# Designing a minibinder against a DUF952 domain-containing protein

The target is a bacterial DUF952 domain-containing protein.

Target sequence: MFHIAQAARFEAAGRSGIYEPELYPLEGFIHCSFIEQVVPVANRLFKGQRNLVLLEFECAQLEAPVKLENLEGGEGLFPHLYGVLPVSAISTVHEFDCDTHGEFSLPAALSR

Starting binder: MSEYERRYLRWARRSGELSEAYRMARALKAHGFFAPSTWERLGYLAESGDREKLREFKERMRRFLRERGIPY

Modelled complex:
């Protein structure tokens, strides 16, 4: 399972051991994605943004509940983590950059 | 004007709950707390008619701004 994070927020989490996006108190959960949802979400919501990382983690490592929901409209259900993300649950931190047109693609390690 | 702001404005015109939610969203954006998904959720909740979830989300916005001393 994946989460698109601001690199600075993830770096701060390295000190506390807990990743919390800045707007978590506002939204009430962390937005997550299955692998096939990552690029569509990135290009819809993060197009052209820089200083991002893609966090990879396993649901089995989480104590907080994950709910499949659609609270923003559009197609499909997205996993929402109702709690903060322990850094210990993160298996891989992928570099996540857009091209010159602001478009994202999957990191090479996740491509087949 | 961003696509997310445009969606929010459409919701605000239709719902009649324009003043507080709109002011809070503008205050959030003006102070650098921009989240496109936040505006999509406001529009979605307003259009879906889920008044309880909309009220809860507005209260989260209000609390977030209040805790940071941001007027709206």
């Amino acid at each position: 399972m994946f989460h698109i994070a601001q690199a600075a927020r993830f770096e701060a989490a390295g000190r506390s051991g807990i990743y919390e996006p800045e707007l978590y108190p506002l939204e009430g959960f962390i937005h997550c994605s299955f692998i096939e949802q990552v690029v569509p979400v990135a290009n819809r919501l993060f197009k052209g943004q820089r200083n991002l990382v893609l966090l990879e983690f396993e649901c089995a490592q989480l104590e907080a509940p994950v709910k499949l929901e659609n609270l923003e409209g559009g197609e499909g259900l997205f996993p929402h983590l109702y709690g903060v993300l322990p850094v210990s649950a993160i298996s891989t931190v992928h570099e996540f950059d857009c091209d010159t047109h602001g478009e994202f693609s999957l990191p090479a390690a996740l491509s087949r | 004007m961003s696509e997310y702001e445009r969606r929010y404005l459409r919701w605000a015109r239709r719902s009649g709950e324009l003043s507080e939610a709109y002011r809070m969203a503008r205050a959030l954006k003006a102070h650098g707390f921009f989240a496109p998904s936040t505006w999509e959720r406001l529009g979605y909740l307003a259009e879906s008619g889920d008044r309880e979830k909309l009220r809860e989300f507005k209260e989260r916005m209000r609390r977030f701004l209040r805790e940071r001393g941001i007027p709206y």

All structures and binding changes described here are computational predictions, not experimental observations.

## Y4F and R10E

Problem: After the binder swaps Y4F and R10E, does predicted binding go down?

Solution: No, it stays about level, and the starting design is kept. In helix 1, Y4 hydrogen-bonds to the backbone of target R44 and rests against target L45. Phenylalanine lacks the hydroxyl and keeps neither contact, so they seem to matter little here. Position 10 makes no lasting target contact either way.

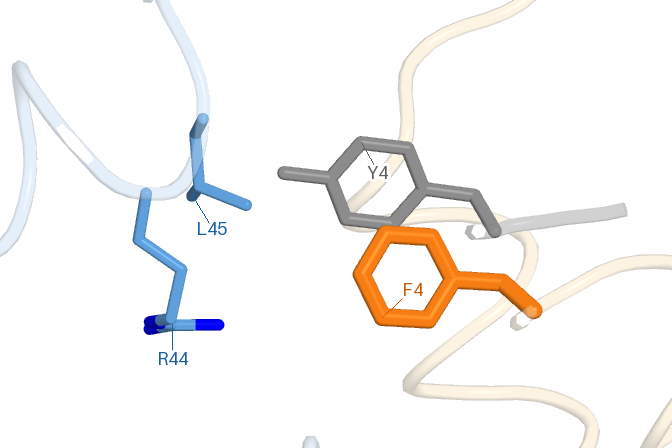
Y4F beside target R44 and L45, with the old side chain gray, the new one orange and target residues blue. Only one of the repeated predictions is pictured each time, with dashes for its possible hydrogen bonds; the text follows the consensus of the predictions, so the two can differ.

## E40D and R60Q

Problem: Do E40D and R60Q cost us anything in predicted binding?

Solution: Yes, a great deal: the candidate cannot be placed reliably on the target and is dropped. E40 in helix 3 forms a salt bridge with target R44, while R60 in helix 4 hydrogen-bonds to the backbone of target P25 and touches target L26. The shorter replacements may not reach these partners, but neither can be blamed individually.

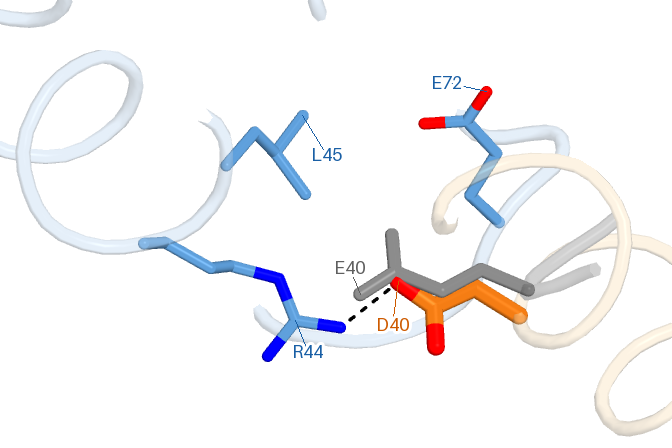
E40D with target R44, L45 and E72.

## P36G and S37H

Problem: Are P36G and S37H a help, a hindrance or neither for predicted binding?

Solution: A help, and this candidate becomes the best design so far. In helix 3, S37 hydrogen-bonds to target E27. Histidine instead hydrogen-bonds to the target's H31 and E72 and lies against its H31 and L45, which plausibly suits a ring that is both flat and polar. Position 36 only grazes target L45 before and after. Since the swaps come together, neither earns sole credit.

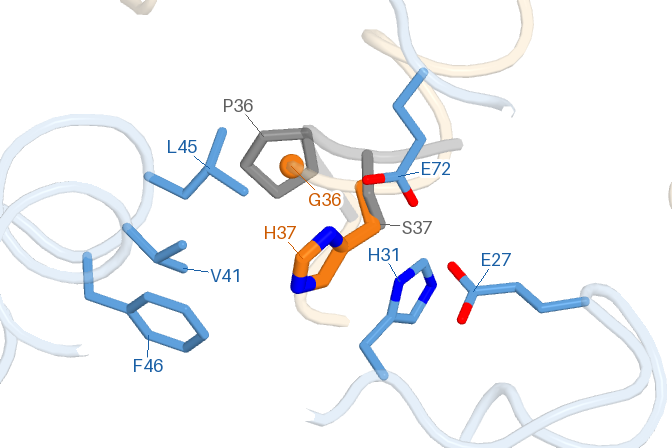
S37H and P36G with target E27, H31, L45 and E72.

## E40G

Problem: Does predicted binding fall after E40G?

Solution: No, it stays about level, and the swap is not kept. Glycine gives up the salt bridge to target R44 but also removes a negative charge close to target E72. Meanwhile, binder R7 gains a hydrogen bond to that residue's backbone. The losses and gains may cancel.

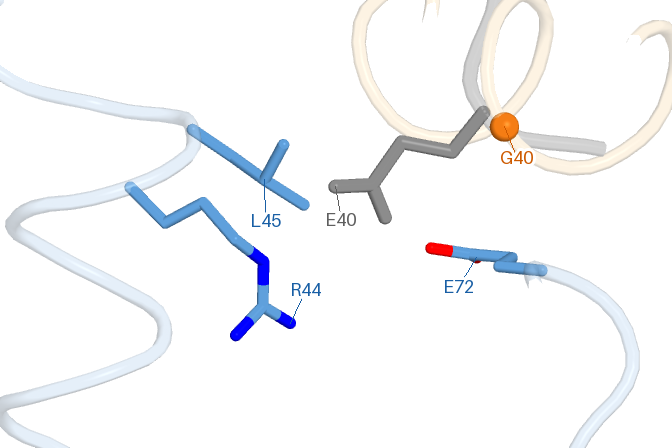
E40G with target R44, L45 and E72.

## Y44R

Problem: Does Y44R cost any predicted binding?

Solution: Yes, binding is expected to weaken, so Y44 stays. Both side chains reach from helix 3 to the target loop at L71, E72 and G73, while binder R60 loses its packing with target L26. A flexible, charged chain may cover the loop less well than a ring, although the contacts do not establish this.

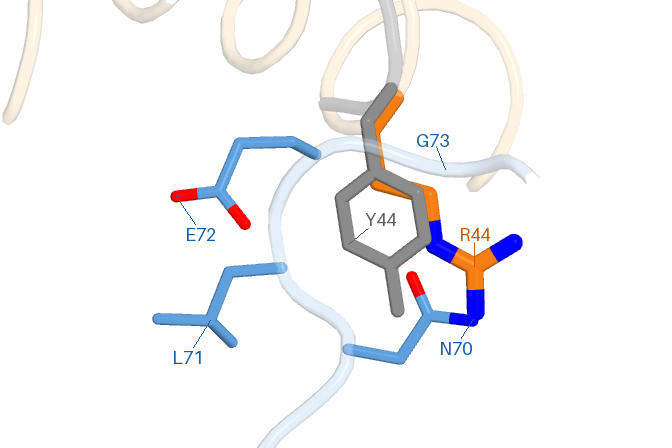
Y44R with target L71, E72 and G73.

## H37Y and Y44E

Problem: What is the predicted verdict on H37Y with Y44E: help, hindrance or neither?

Solution: A hindrance, and both are discarded. Y37 lies against target H31, L45 and F46 but lacks histidine's hydrogen bonds. E44 loses touch with target G73 and brings an acid near target E72. Binder R41 also loses its hydrogen bond to the backbone of target E27. Either swap could be responsible.

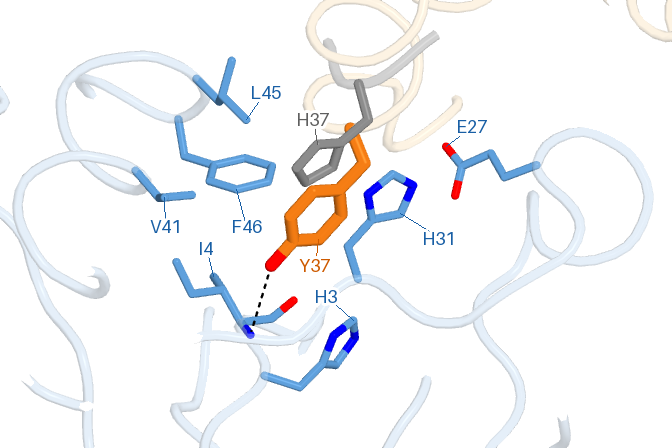
H37Y with target H31, L45 and F46.

## E40W and Y44G

Problem: With E40W and Y44G, does predicted binding go down?

Solution: No, it holds roughly steady, and the best design so far is unchanged. W40 trades the salt bridge for nonpolar contact with target R44, while still touching target L45 and E72. G44 gives up nearly all contact with the target's L71–G73 loop. One large ring may compensate for the removal of another.

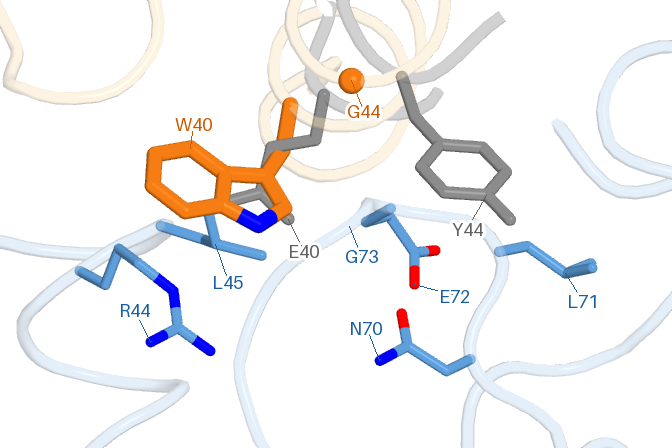
E40W and Y44G with target R44, L45, L71, E72 and G73.

## F34Q

Problem: Do we lose predicted binding with F34Q?

Solution: No, we gain it, making this candidate the best design so far. F34, in the loop before helix 3, leans on target Q49. Glutamine instead hydrogen-bonds to the backbone of target L45 and nestles against target F46. Its slender amide side chain probably suits this exposed backbone better than a nonpolar ring.

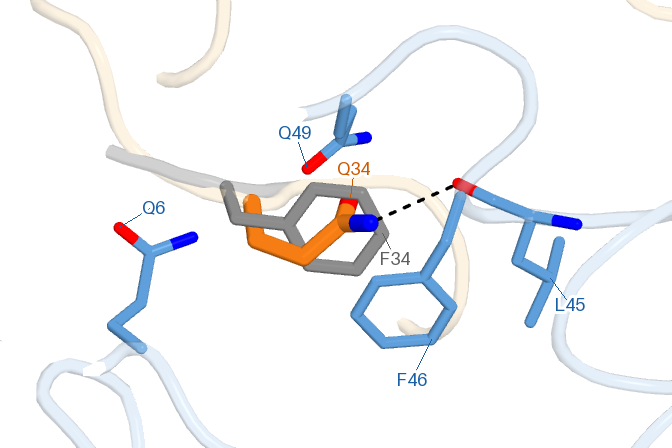
F34Q with target L45, F46 and Q49.

## Q34L and F64W

Problem: Do Q34L and F64W help predicted binding, hinder it or do neither?

Solution: They hinder it severely, leaving no trustworthy model of the complex, and are dropped. Leucine cannot make the side-chain hydrogen bond from position 34 to the backbone of target L45. In helix 4, F64 fits against target L23, P25 and L26, where tryptophan may be too bulky. The two effects cannot be separated.

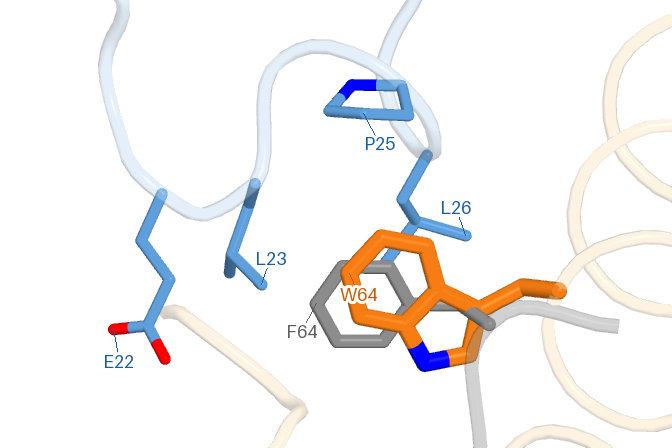
F64W with target L23, P25 and L26.

## S2N

Problem: After S2N, is predicted binding any lower?

Solution: No, it is about level, and S2 stays. This position near the binder's N-terminus goes from no lasting contact to brushing target R44, so it seems peripheral. Binder H37 loses its hydrogen bond to target E72 without an evident penalty.

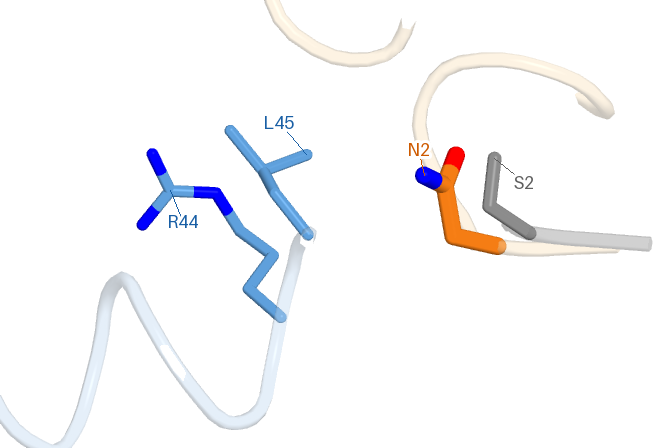
S2N with target R44 and L45.

## T38I

Problem: Does T38I carry a cost in predicted binding?

Solution: No, it brings a gain, and this candidate is now the best design so far. T38 in helix 3 hydrogen-bonds to target E27, whereas isoleucine fits against the target's L23, L26 and E27. Covering those leucines probably outweighs the lost polar contact. Binder R41 also shifts from the target's E27 and F29 to its L71.

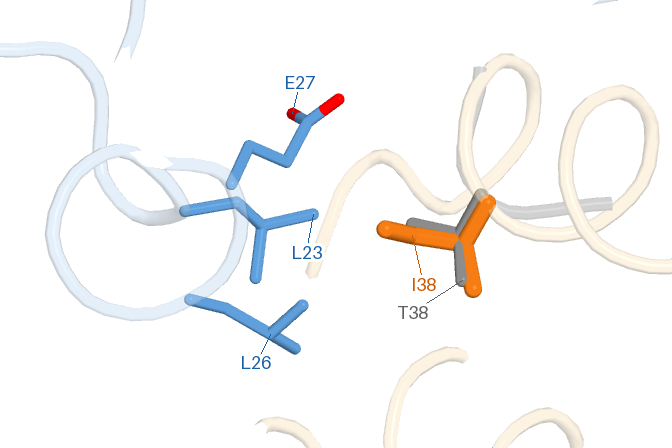
T38I with target L23, L26 and E27.

## G16P and E40G

Problem: For predicted binding, are G16P and E40G a help, a hindrance or neither?

Solution: A help, and both enter the best design so far. G40 again sheds the salt bridge to target R44 and the likely repulsion from target E72. Binder Y4 now touches that glutamate, and binder R7 hydrogen-bonds to its backbone. Position 16 makes no lasting target contact, though proline might stiffen helix 2 locally. Because E40G alone was neutral in an earlier design, the gain cannot be assigned to either swap.

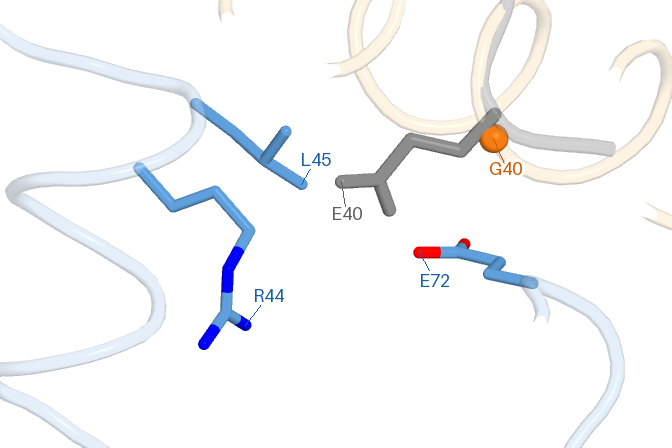
E40G with target R44, L45 and E72.

## R7M

Problem: Does predicted binding drop after R7M?

Solution: Yes, it drops, so R7 remains. Methionine cannot replace the arginine's hydrogen bond to the backbone of target E72, and binder Y4 loses contact with that residue too. Arginine appears to help tether helix 1 to this target loop.

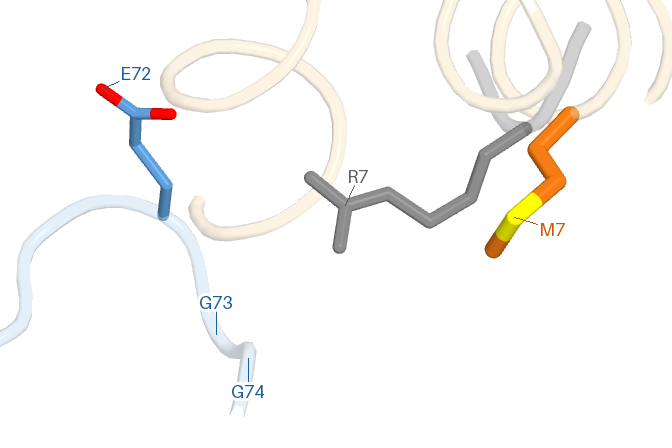
R7M with target E72, G73 and G74.

## G40N

Problem: Is any predicted binding lost with G40N?

Solution: Yes, the candidate fares worse and is set aside. Where glycine only skims the target loop, asparagine hydrogen-bonds to target E72, but binder Y4 and R7 lose their contacts with it. The new bond seems to displace a more useful arrangement.

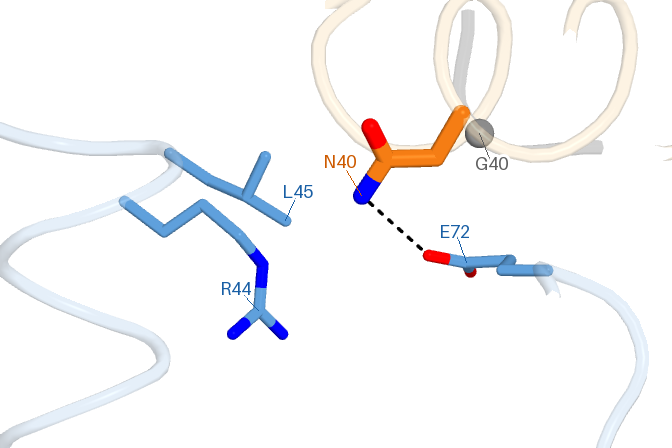
G40N with target R44, L45 and E72.

## Y44W

Problem: What is the verdict on Y44W for predicted binding: help, hindrance or neither?

Solution: Neither, really, so Y44 is kept. Tryptophan covers the same target residues, L71, E72 and G73. Either aromatic ring apparently serves, and the extra size adds nothing evident.

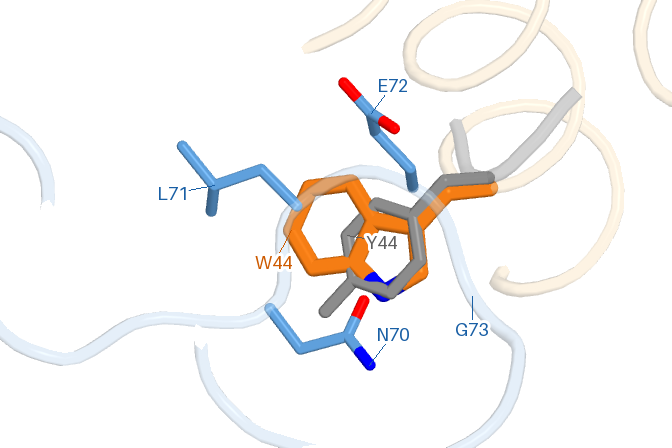
Y44W with target L71, E72 and G73.

## Q34Y

Problem: After Q34Y, does predicted binding go down?

Solution: Yes, it goes down, and Q34 stays. Tyrosine keeps a hydrogen bond to the backbone of target L45 and touches target F46, but loses the hydrogen bond that glutamine now makes to target Q49. Binder R60 also loses its packing with target L26. As with phenylalanine, a ring seems to fit this site less well than an amide.

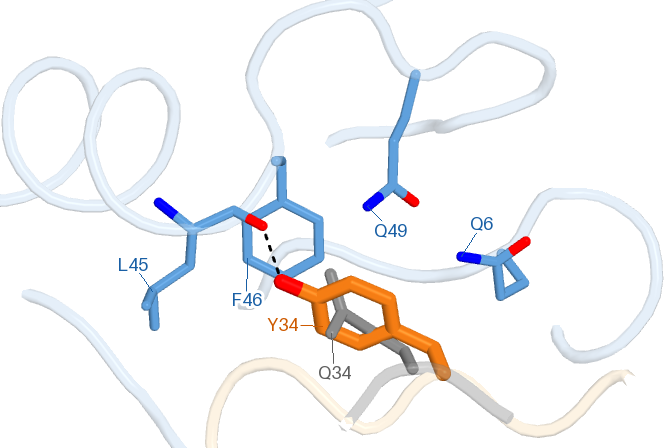
Q34Y with target L45, F46 and Q49.

## F33W and M61L

Problem: Do F33W and M61L cost us predicted binding?

Solution: Yes, they do, and neither is kept. Loop position 33 still meets target E22 and L23, and position 61 in helix 4 still meets target L26. Elsewhere, binder Y44 slips off target G73 and binder R60 packs less well with target L26. The altered shapes may shift the fit, but neither swap is tested alone.

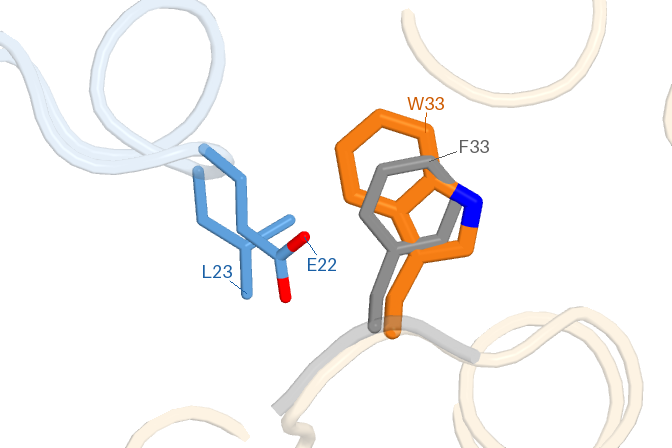
F33W with target E22 and L23.

## R41A

Problem: Is R41A predicted to help binding, hinder it or do neither?

Solution: It is a large hindrance, so R41 is retained. Arginine reaches from helix 3 to target L71, which alanine scarcely contacts. That loss hardly explains so large a drop. The arginine's positive charge may also matter near the target's acidic E27 and E72.

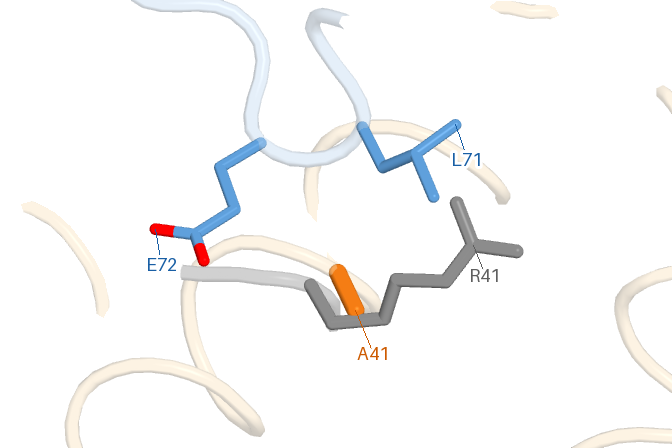
R41A with target L71 and E72.

## G36M

Problem: Does G36M lower predicted binding?

Solution: Yes, it does, and G36 stays. Methionine makes fuller contact with target L45, but binder Q34 loses its hold on target L45 and F46, and binder Y4 loses target E72. The long side chain probably crowds its neighbors.

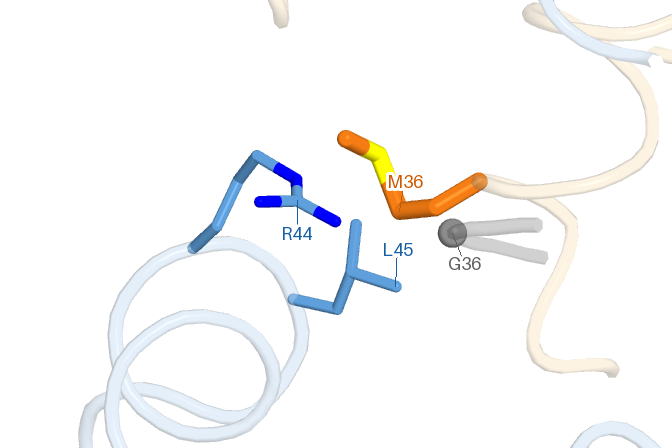
G36M with target R44 and L45.

## What this target wants from a binder

The best design overall carries G16P, F34Q, P36G, S37H, T38I and E40G. It has a confidently modelled interface and is predicted to bind far better than the starting design.

Final binder: MSEYERRYLRWARRSPELSEAYRMARALKAHGFQAGHIWGRLGYLAESGDREKLREFKERMRRFLRERGIPY

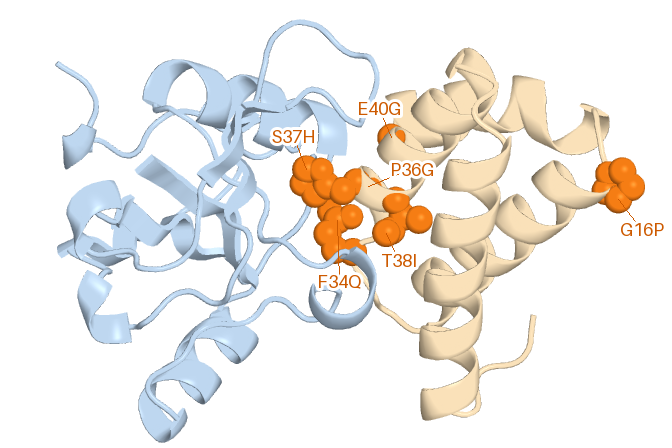
The final complex, with the target pale blue, the binder pale orange and side chains that differ from the start shown as orange spheres.

The predictions favor nonpolar cover for the target's L23, P25 and L26, supplied by binder F33, I38, F57, M61 and F64, with R60 adding a hydrogen bond to the target backbone. Near the target's H31, L45 and F46, they favor polar side chains that also pack: glutamine at binder position 34 and histidine at 37. Along the target's L71–G73 loop, they favor arginines at binder positions 7 and 41, with tyrosine or tryptophan at 44.

Glycines at binder positions 36 and 40 appear to leave room for neighboring contacts, though each was adopted alongside another swap. The predictions argue against methionine at 36, asparagine at 40, aromatic rings at 34, charged residues at 44, and giving up R7 or especially R41. A new contact seems worthwhile only when it does not displace more useful ones.